Side-chain replacements in a minibinder against a PhnB-like protein

The target is a PhnB-like domain-containing protein from Sphingobacterium.

Target sequence: MPLNSYPLSPYYGWLADKFSVNWQLYLGKLSDTNQQAIVPTLMYCGEQQGNCEQALAFYAELFHDFRSNGIMKYTEGEYTGSIQHTQFLVRDFTLMAMDSGVPQNFTFNKGISLTILCKDQQEIDYFWNTITKKGKESMCGWCKDEFGVSWQIVPEQIATLLKRPGANEALIRMKKIIIQELIG

Starting binder sequence: MKKKIILKLRKGMGIPNVVIEAKDEKEFLDKAERIIKYIETVEPGKPLNLDEVLDVKSKQEVFYE

Computed backbone of the complex, before any changes:
Amino acid sequence: MPLNSYPLSPYYGWLADKFSVNWQLYLGKLSDTNQQAIVPTLMYCGEQQGNCEQALAFYAELFHDFRSNGIMKYTEGEYTGSIQHTQFLVRDFTLMAMDSGVPQNFTFNKGISLTILCKDQQEIDYFWNTITKKGKESMCGWCKDEFGVSWQIVPEQIATLLKRPGANEALIRMKKIIIQELIG
Amino acid sequence: MKKKIILKLRKGMGIPNVVIEAKDEKEFLDKAERIIKYIETVEPGKPLNLDEVLDVKSKQEVFYE
């Protein structure tokens, strides 16, 4: 079990788990994160460093209910003007984001993905087409946006649909999920 | 809830932040230790829920893939 842990200090800590996911533990209030105990950070590193602001603009366009809870920018050094910390809400889900403040030789976003539960095919088509316009399509409802963040666009009834004979076989052959093809 | 985004964790670098409510340093460290132990027990394909560990009622379900 390859555990990496960072020293805990008062009101803050880091832990790398056995799957290389890096957990930050911090003092906060659930009311500040819409009653969300685990909040992912989208970190823009390497070729994406400095693109957090553009990503926020894209998410504000993608999600009609986007709401920023504030932006703090680096004020000194090489990365001045890029985003040091921001928190925002989309579909009642709280996200954090930042541009890396140091040179990075790895990508922090590979260990997280975000699944959007869609009410119908029209909503699936909207999210899929908007994300993949400048992003990348993949199989089984998976896609990446322009900034490399992984999304999965699925119907909210996906668990029920996958109980039907042949639905799993159909799913593995499709990119954008087509509800009617899971039904048969 | 009808409108939902689900966080999925998977092998690789990622940064989930855990919000800990605590009245002082001792309570914070106690909760942090409980979280560390809980994370060691996570299983792929099972929901991850910190409510009991943190003594809270969150609106969240997280999956490790």

All the structures and binding outcomes here are computed predictions, and none has been measured.

1. The first variant carries L7F, R10I and Q60V. In the starting binder, L7 touches target P40 and F93, R10 hydrogen-bonds to target S150 and the K110 backbone, and Q60 to the target backbone at A37 and I38. Predicted binding after these replacements deteriorates sharply. F7 reaches more hydrophobic surface, but I10 and V60 cannot make those side-chain hydrogen bonds, which may outweigh the gain. The start remains the parent sequence.

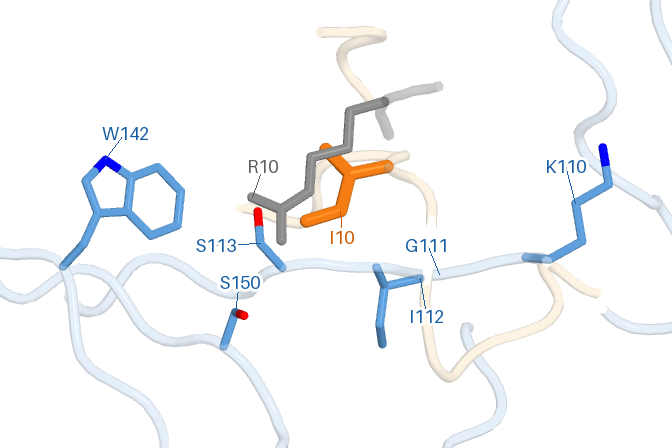
R10I near target K110, G111, S113 and S150, with the old side chain gray, the new one orange and target residues blue. Here and below, any dashes link polar atoms that lie close in one sampled model; the text counts only contacts that most of the models share.

2. Next come K3Q, E40I and Y64L. Binder K3 has no stable partner, E40 touches target L3, and Y64 lies against target F19 and V21 while hydrogen-bonding to D17. Against the parent sequence, this variant is predicted to bind far more weakly. Q3 finds target Q36 and D92, but I40 hardly reaches the target and L64 keeps only F19. Losing tyrosine's ring and hydroxyl is one plausible cost.

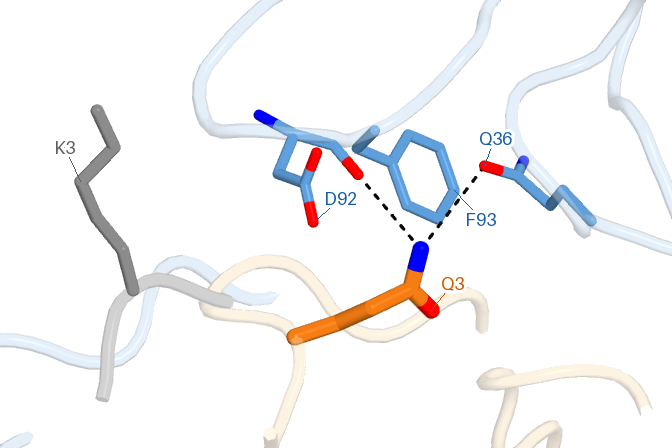
K3Q near target Q36, D92 and F93, with the old binder laid onto the new pose.

3. G14M, P16F and V19I all fall in the binder's second strand, where G14 pairs with target N22 and F108, P16 touches V21 and W23, and V19 rests on Y26, G28 and K29. Upon these replacements, the modelled complex forms much less readily. Each larger side chain adds contacts, yet binder L7 loses target F93 and binder L9 loses W23, suggesting that the extra bulk displaces the first strand.

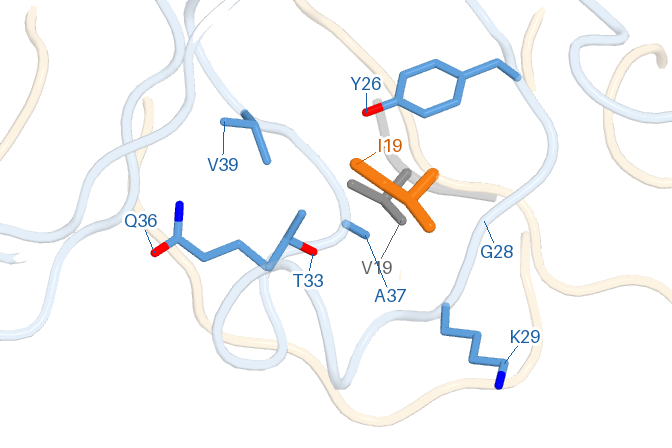
V19I among target Y26, G28, K29, T33 and V39.

4. L9V shortens a first-strand leucine that leans on target W23. Predicted binding remains comparable, and the parent sequence stays. Valine keeps W23 and adds target V21, so a smaller aliphatic group seems sufficient here.

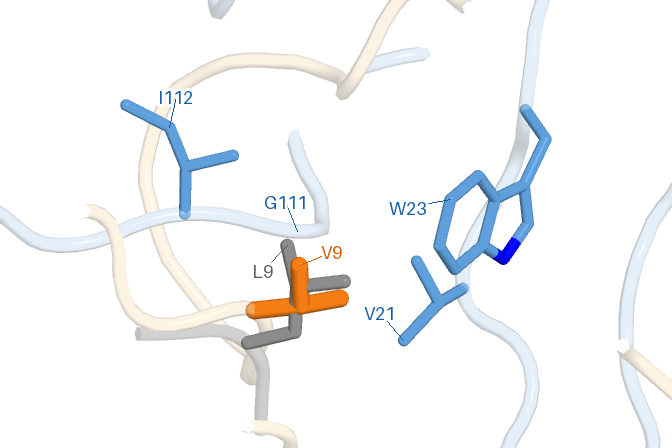
L9V beside target V21 and W23.

5. This variant combines I5T, N17L and V42D. Binder I5 sits among target F63, V90, R91, F93 and L114; N17 hydrogen-bonds to target Q24, T41 and the V39 backbone; V42 is peripheral. The variant is expected to bind much more weakly than the parent sequence. T5 retains only F93 and L114, L17 loses the side-chain hydrogen bonds, and D42 stays peripheral. A polar group in a greasy pocket and a greasy group at a polar site could both contribute.

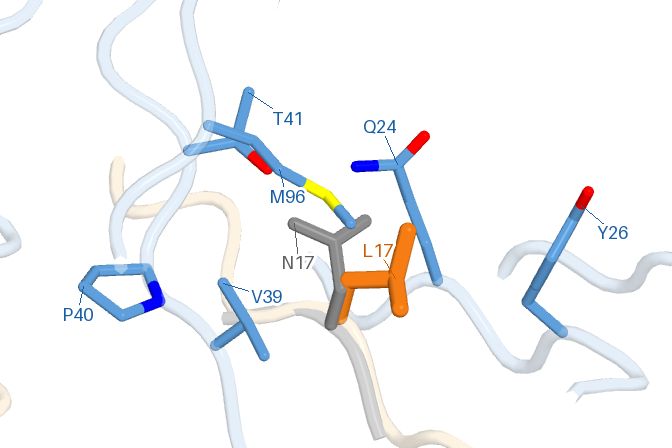
N17L among target Q24, Y26, V39, T41 and M96.

6. Now take I5L, K8M and M13V. Binder I5 fills the pocket just described, K8 hydrogen-bonds to target T115 and Q152, and M13 touches target F106 and F108 while pairing with the K110 and G111 backbone. The complex is predicted to form far less readily. L5 loses F63 and V90, M8 loses the side-chain hydrogen bonds, and V13 keeps only F106. Branching next to the backbone may distort the loop at binder position 13, though that effect is not isolated.

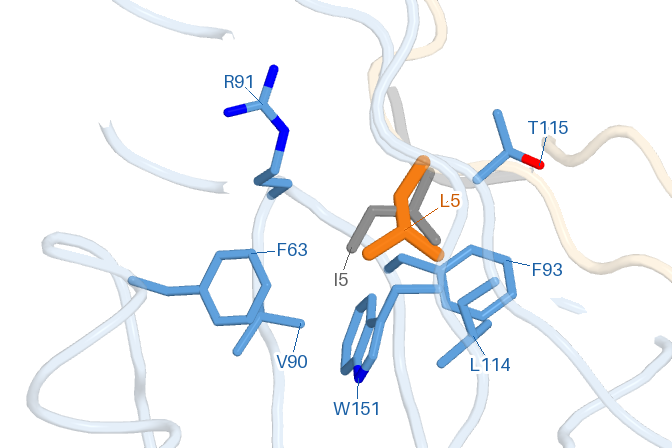
I5L near target F63, V90, R91, F93 and L114.

7. N17D puts a charge on the second-strand residue that hydrogen-bonds to target Q24, T41 and V39. Computed binding deteriorates. Aspartate keeps Q24, T41 and the main-chain pairing, but loses target M96 and the side-chain bond to the V39 backbone. The site probably needs asparagine's amide as a donor, and partly burying a carboxylate may add to the cost.

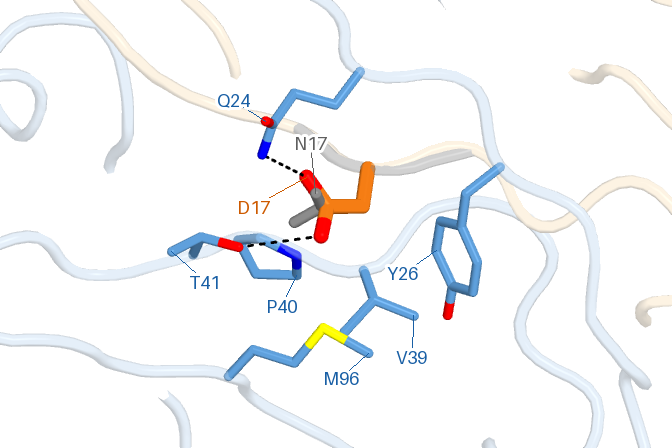
N17D beside target Q24, V39, T41 and M96.

8. P16A replaces the second-strand proline, which touches target V21 and W23 and pairs with Q24. Compared with the parent sequence, the variant is predicted to bind more tightly, and it becomes the new parent. Alanine keeps W23 and Q24 and gains a backbone hydrogen bond to target N22. Proline has no backbone NH, so supplying one probably completes the strand pairing. F16 makes the same bond in variant 3, where added bulk may mask the benefit.

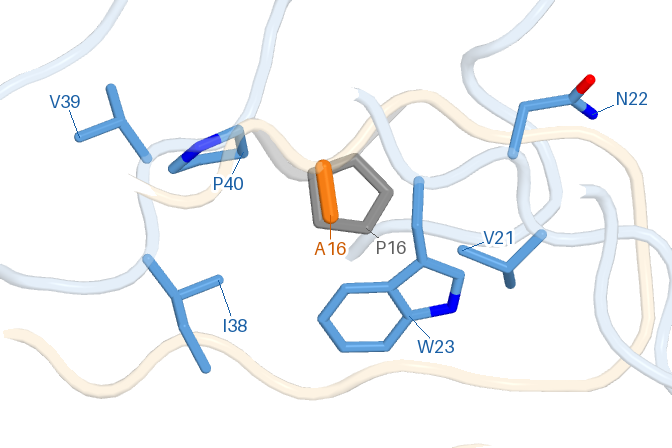
P16A alongside target V21, N22 and W23.

9. M13K alters the binder loop residue that lies across target F106 and F108. The modelled complex forms about as readily, and the replacement is not kept. Lysine preserves the aromatic contacts and the backbone bonds to target K110 and G111, presumably because its long, unbranched stem stands in for methionine.

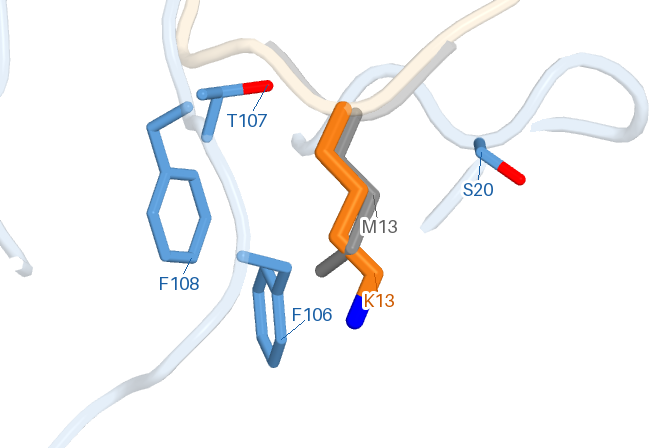
M13K next to target F106 and F108.

10. K4P removes a binder lysine that sits against the like-charged target R91 and pairs with the L117 backbone. Predicted binding remains comparable, so the parent sequence is unchanged. Proline keeps both contacts without the charge, which suggests that the repulsion costs little.

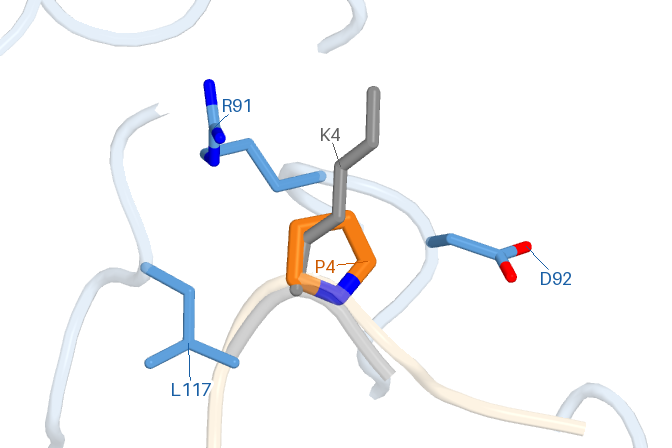
K4P near target R91, D92 and L117.

11. L7I moves the branch point of the first-strand side chain facing target P40 and F93. This variant is predicted to bind far more weakly than its parent. Isoleucine keeps those partners and adds target L114, so the local contacts do not explain the drop. Farther along, binder R10 and M13 lose their bonds to target K110, and R10 also loses S150. A small strand shift may be passing into the loop.

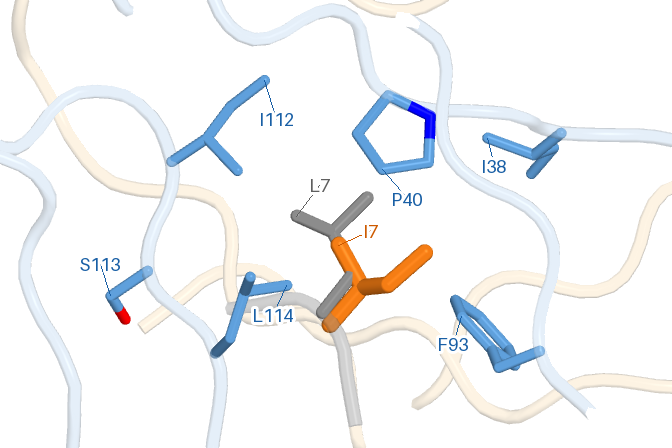
L7I among target P40, F93 and L114.

12. Here L7I comes with E40Y and L50M. In the parent sequence, L7 touches target P40 and F93, E40 grazes K18, and L50 meets I38. Upon these replacements, the computed complex forms much less readily. Y40 gains target L15 and A16, and M50 adds W23, but binder R10 again loses target S150 and M13 loses K110. L7I, damaging by itself, could account for the result.

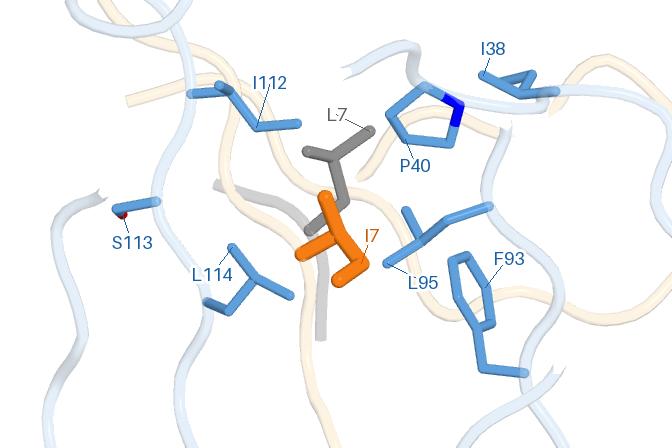
L7I with target P40, F93, L95, I112 and L114.

13. L9Y, G12A and I35M change a binder leucine touching target V21 and W23, a loop glycine paired with the target F19 backbone, and a helix residue resting on target L25. Predicted binding deteriorates greatly. Y9 and A12 make only glancing contact, and M35 moves to W23. Tyrosine may be too large, or the turn may need glycine's flexibility.

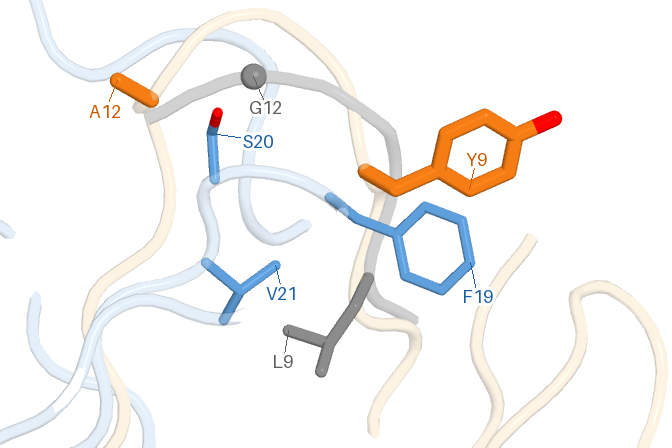
L9Y and G12A near target F19, S20 and V21, with the old binder laid onto the new pose.

14. V42I enlarges a binder loop residue that touches target F19 and makes a backbone hydrogen bond to K18. Variant and parent sequence are predicted to bind about equally, and valine stays. Isoleucine keeps the hydrogen bond but loses F19, so that side-chain contact seems to matter little.

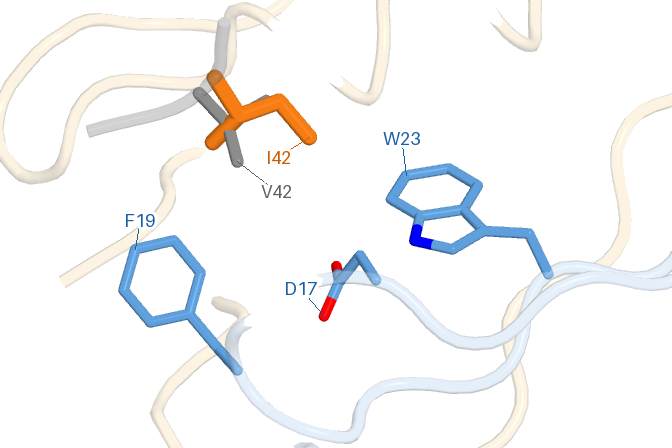
V42I near target D17, F19 and W23.

15. Consider V19L, I20W and Q60Y. Binder V19 pairs with target A37 and touches Y26 and G28 through L30; I20 pairs with target Y26 and G28; Q60 bonds to the target backbone at A37 and I38. The modelled complex forms less readily. W20 adds target L25, but L19 loses A37, K29 and L30, and Y60 turns toward N34 and D92. The new contacts apparently fail to repay the lost hold around target A37.

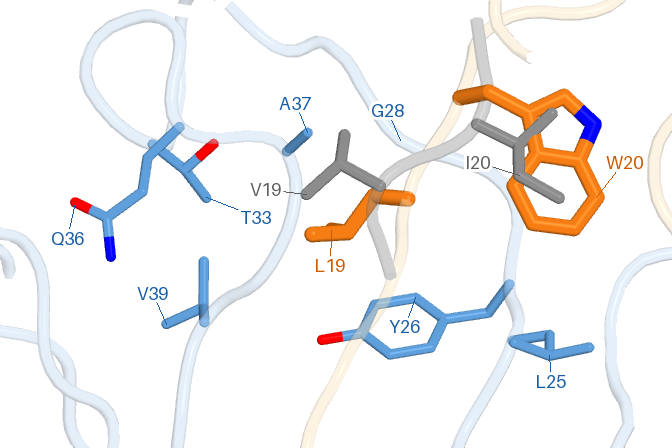
V19L and I20W near target L25, Y26, G28, T33 and A37.

16. K8P, M13A and I15E come together. Binder K8 pairs with target S113 and bonds to Q152, M13 covers target F106 and F108, and I15 touches target Q24, T41 and F108. Computed binding deteriorates severely. P8 has no lasting contact, A13 only skims the surface, and E15 holds Q24 and T41 but loses F108. Proline probably interrupts the strand pairing, while the other changes uncover the aromatic patch.

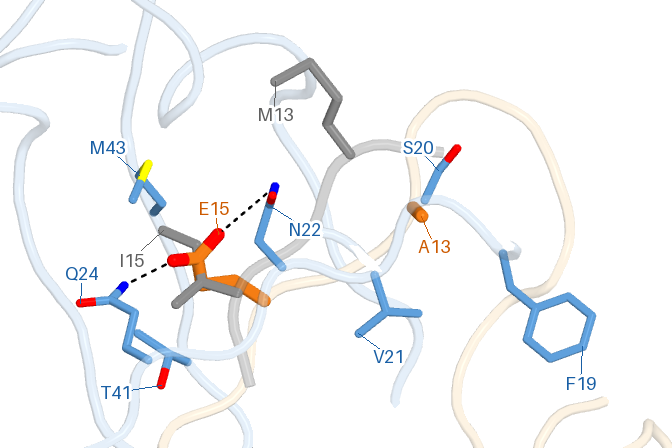
I15E and M13A near target S20, N22, Q24, T41 and M43.

17. This variant has K4P, L29Q and Q60D. Binder K4 lies against target R91 and pairs with L117, helix residue L29 has no stable partner, and Q60 bonds to the target backbone at A37 and I38. The variant is predicted to bind more tightly and becomes the parent sequence. P4 moves to target D92, Q29 brushes S9 and P10, and D60 keeps its hydrogen bonds while settling against Q36 and A37. Since K4P alone is neutral, the gain may come from a closer fit at position 60, a more polar surface at 29, or the combination.

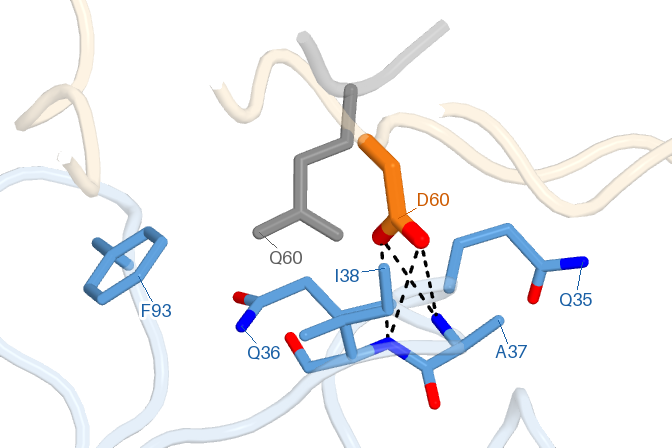
Q60D beside target Q36, A37 and I38.

18. L9F, K11E and A32V alter binder residues that respectively touch target W23, lean on F19 and graze L25. The complex is expected to form less readily, and the parent sequence stands. V32 now meets L25 properly, but F9 leaves W23 for target V21 and I112, and E11 loses F19. As with Y9, a ring may fit poorly at position 9, although neither is tested alone.

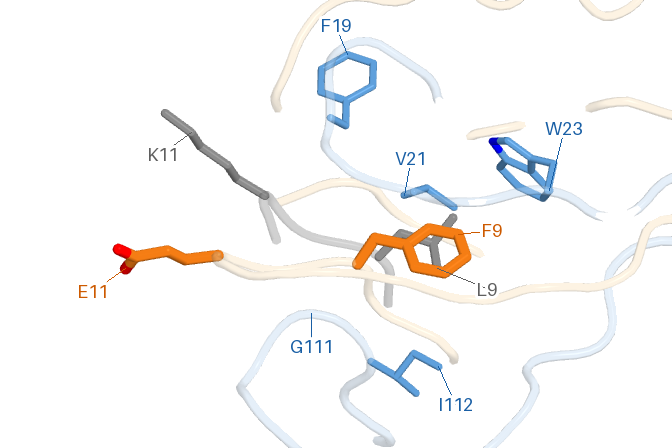
L9F and K11E near target F19, V21, W23 and I112.

The best predicted design overall is variant 17, which carries K4P, P16A, L29Q and Q60D relative to the start.

Final binder sequence: MKKPIILKLRKGMGIANVVIEAKDEKEFQDKAERIIKYIETVEPGKPLNLDEVLDVKSKDEVFYE

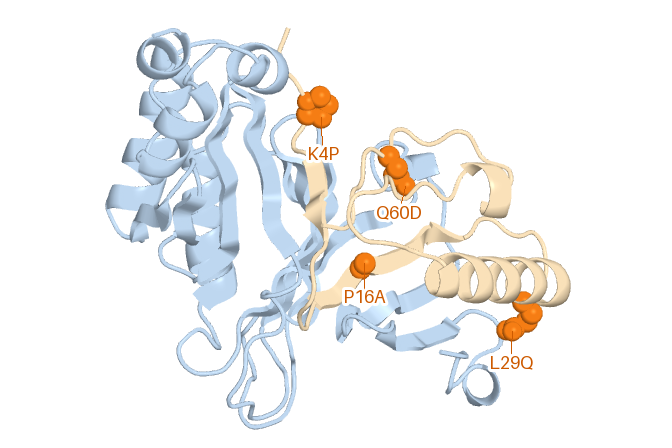
The whole final complex, with the target pale blue, the binder pale orange and the side chains that differ from the start as orange spheres.

The predictions favor a binder that pairs its strands with the target's: the first along target S113 to T115, the second between target N22 to G28 and A37 to T41. Alanine is preferred to proline at binder position 16, and asparagine at 17 suits the polar site at target Q24, V39 and T41.

Hydrophobic shape appears to matter more than added bulk. The models favor binder I5 in the pocket around target F63 and F93, leucine over isoleucine at 7, and leucine or valine at 9 against target W23. Around the connecting loop, they favor keeping binder R10 and G12, with a long unbranched side chain at 13 and isoleucine at 15 covering target F108. Binder position 60 does best with aspartate or glutamine bonding to the target backbone at A37 and I38.

What the predictions most consistently disfavor is loosening the binder loop's hold on target K110. On the weaker evidence of combined replacements, they also argue against proline at binder position 8, aromatic rings at 9 and bulkier side chains along the second strand.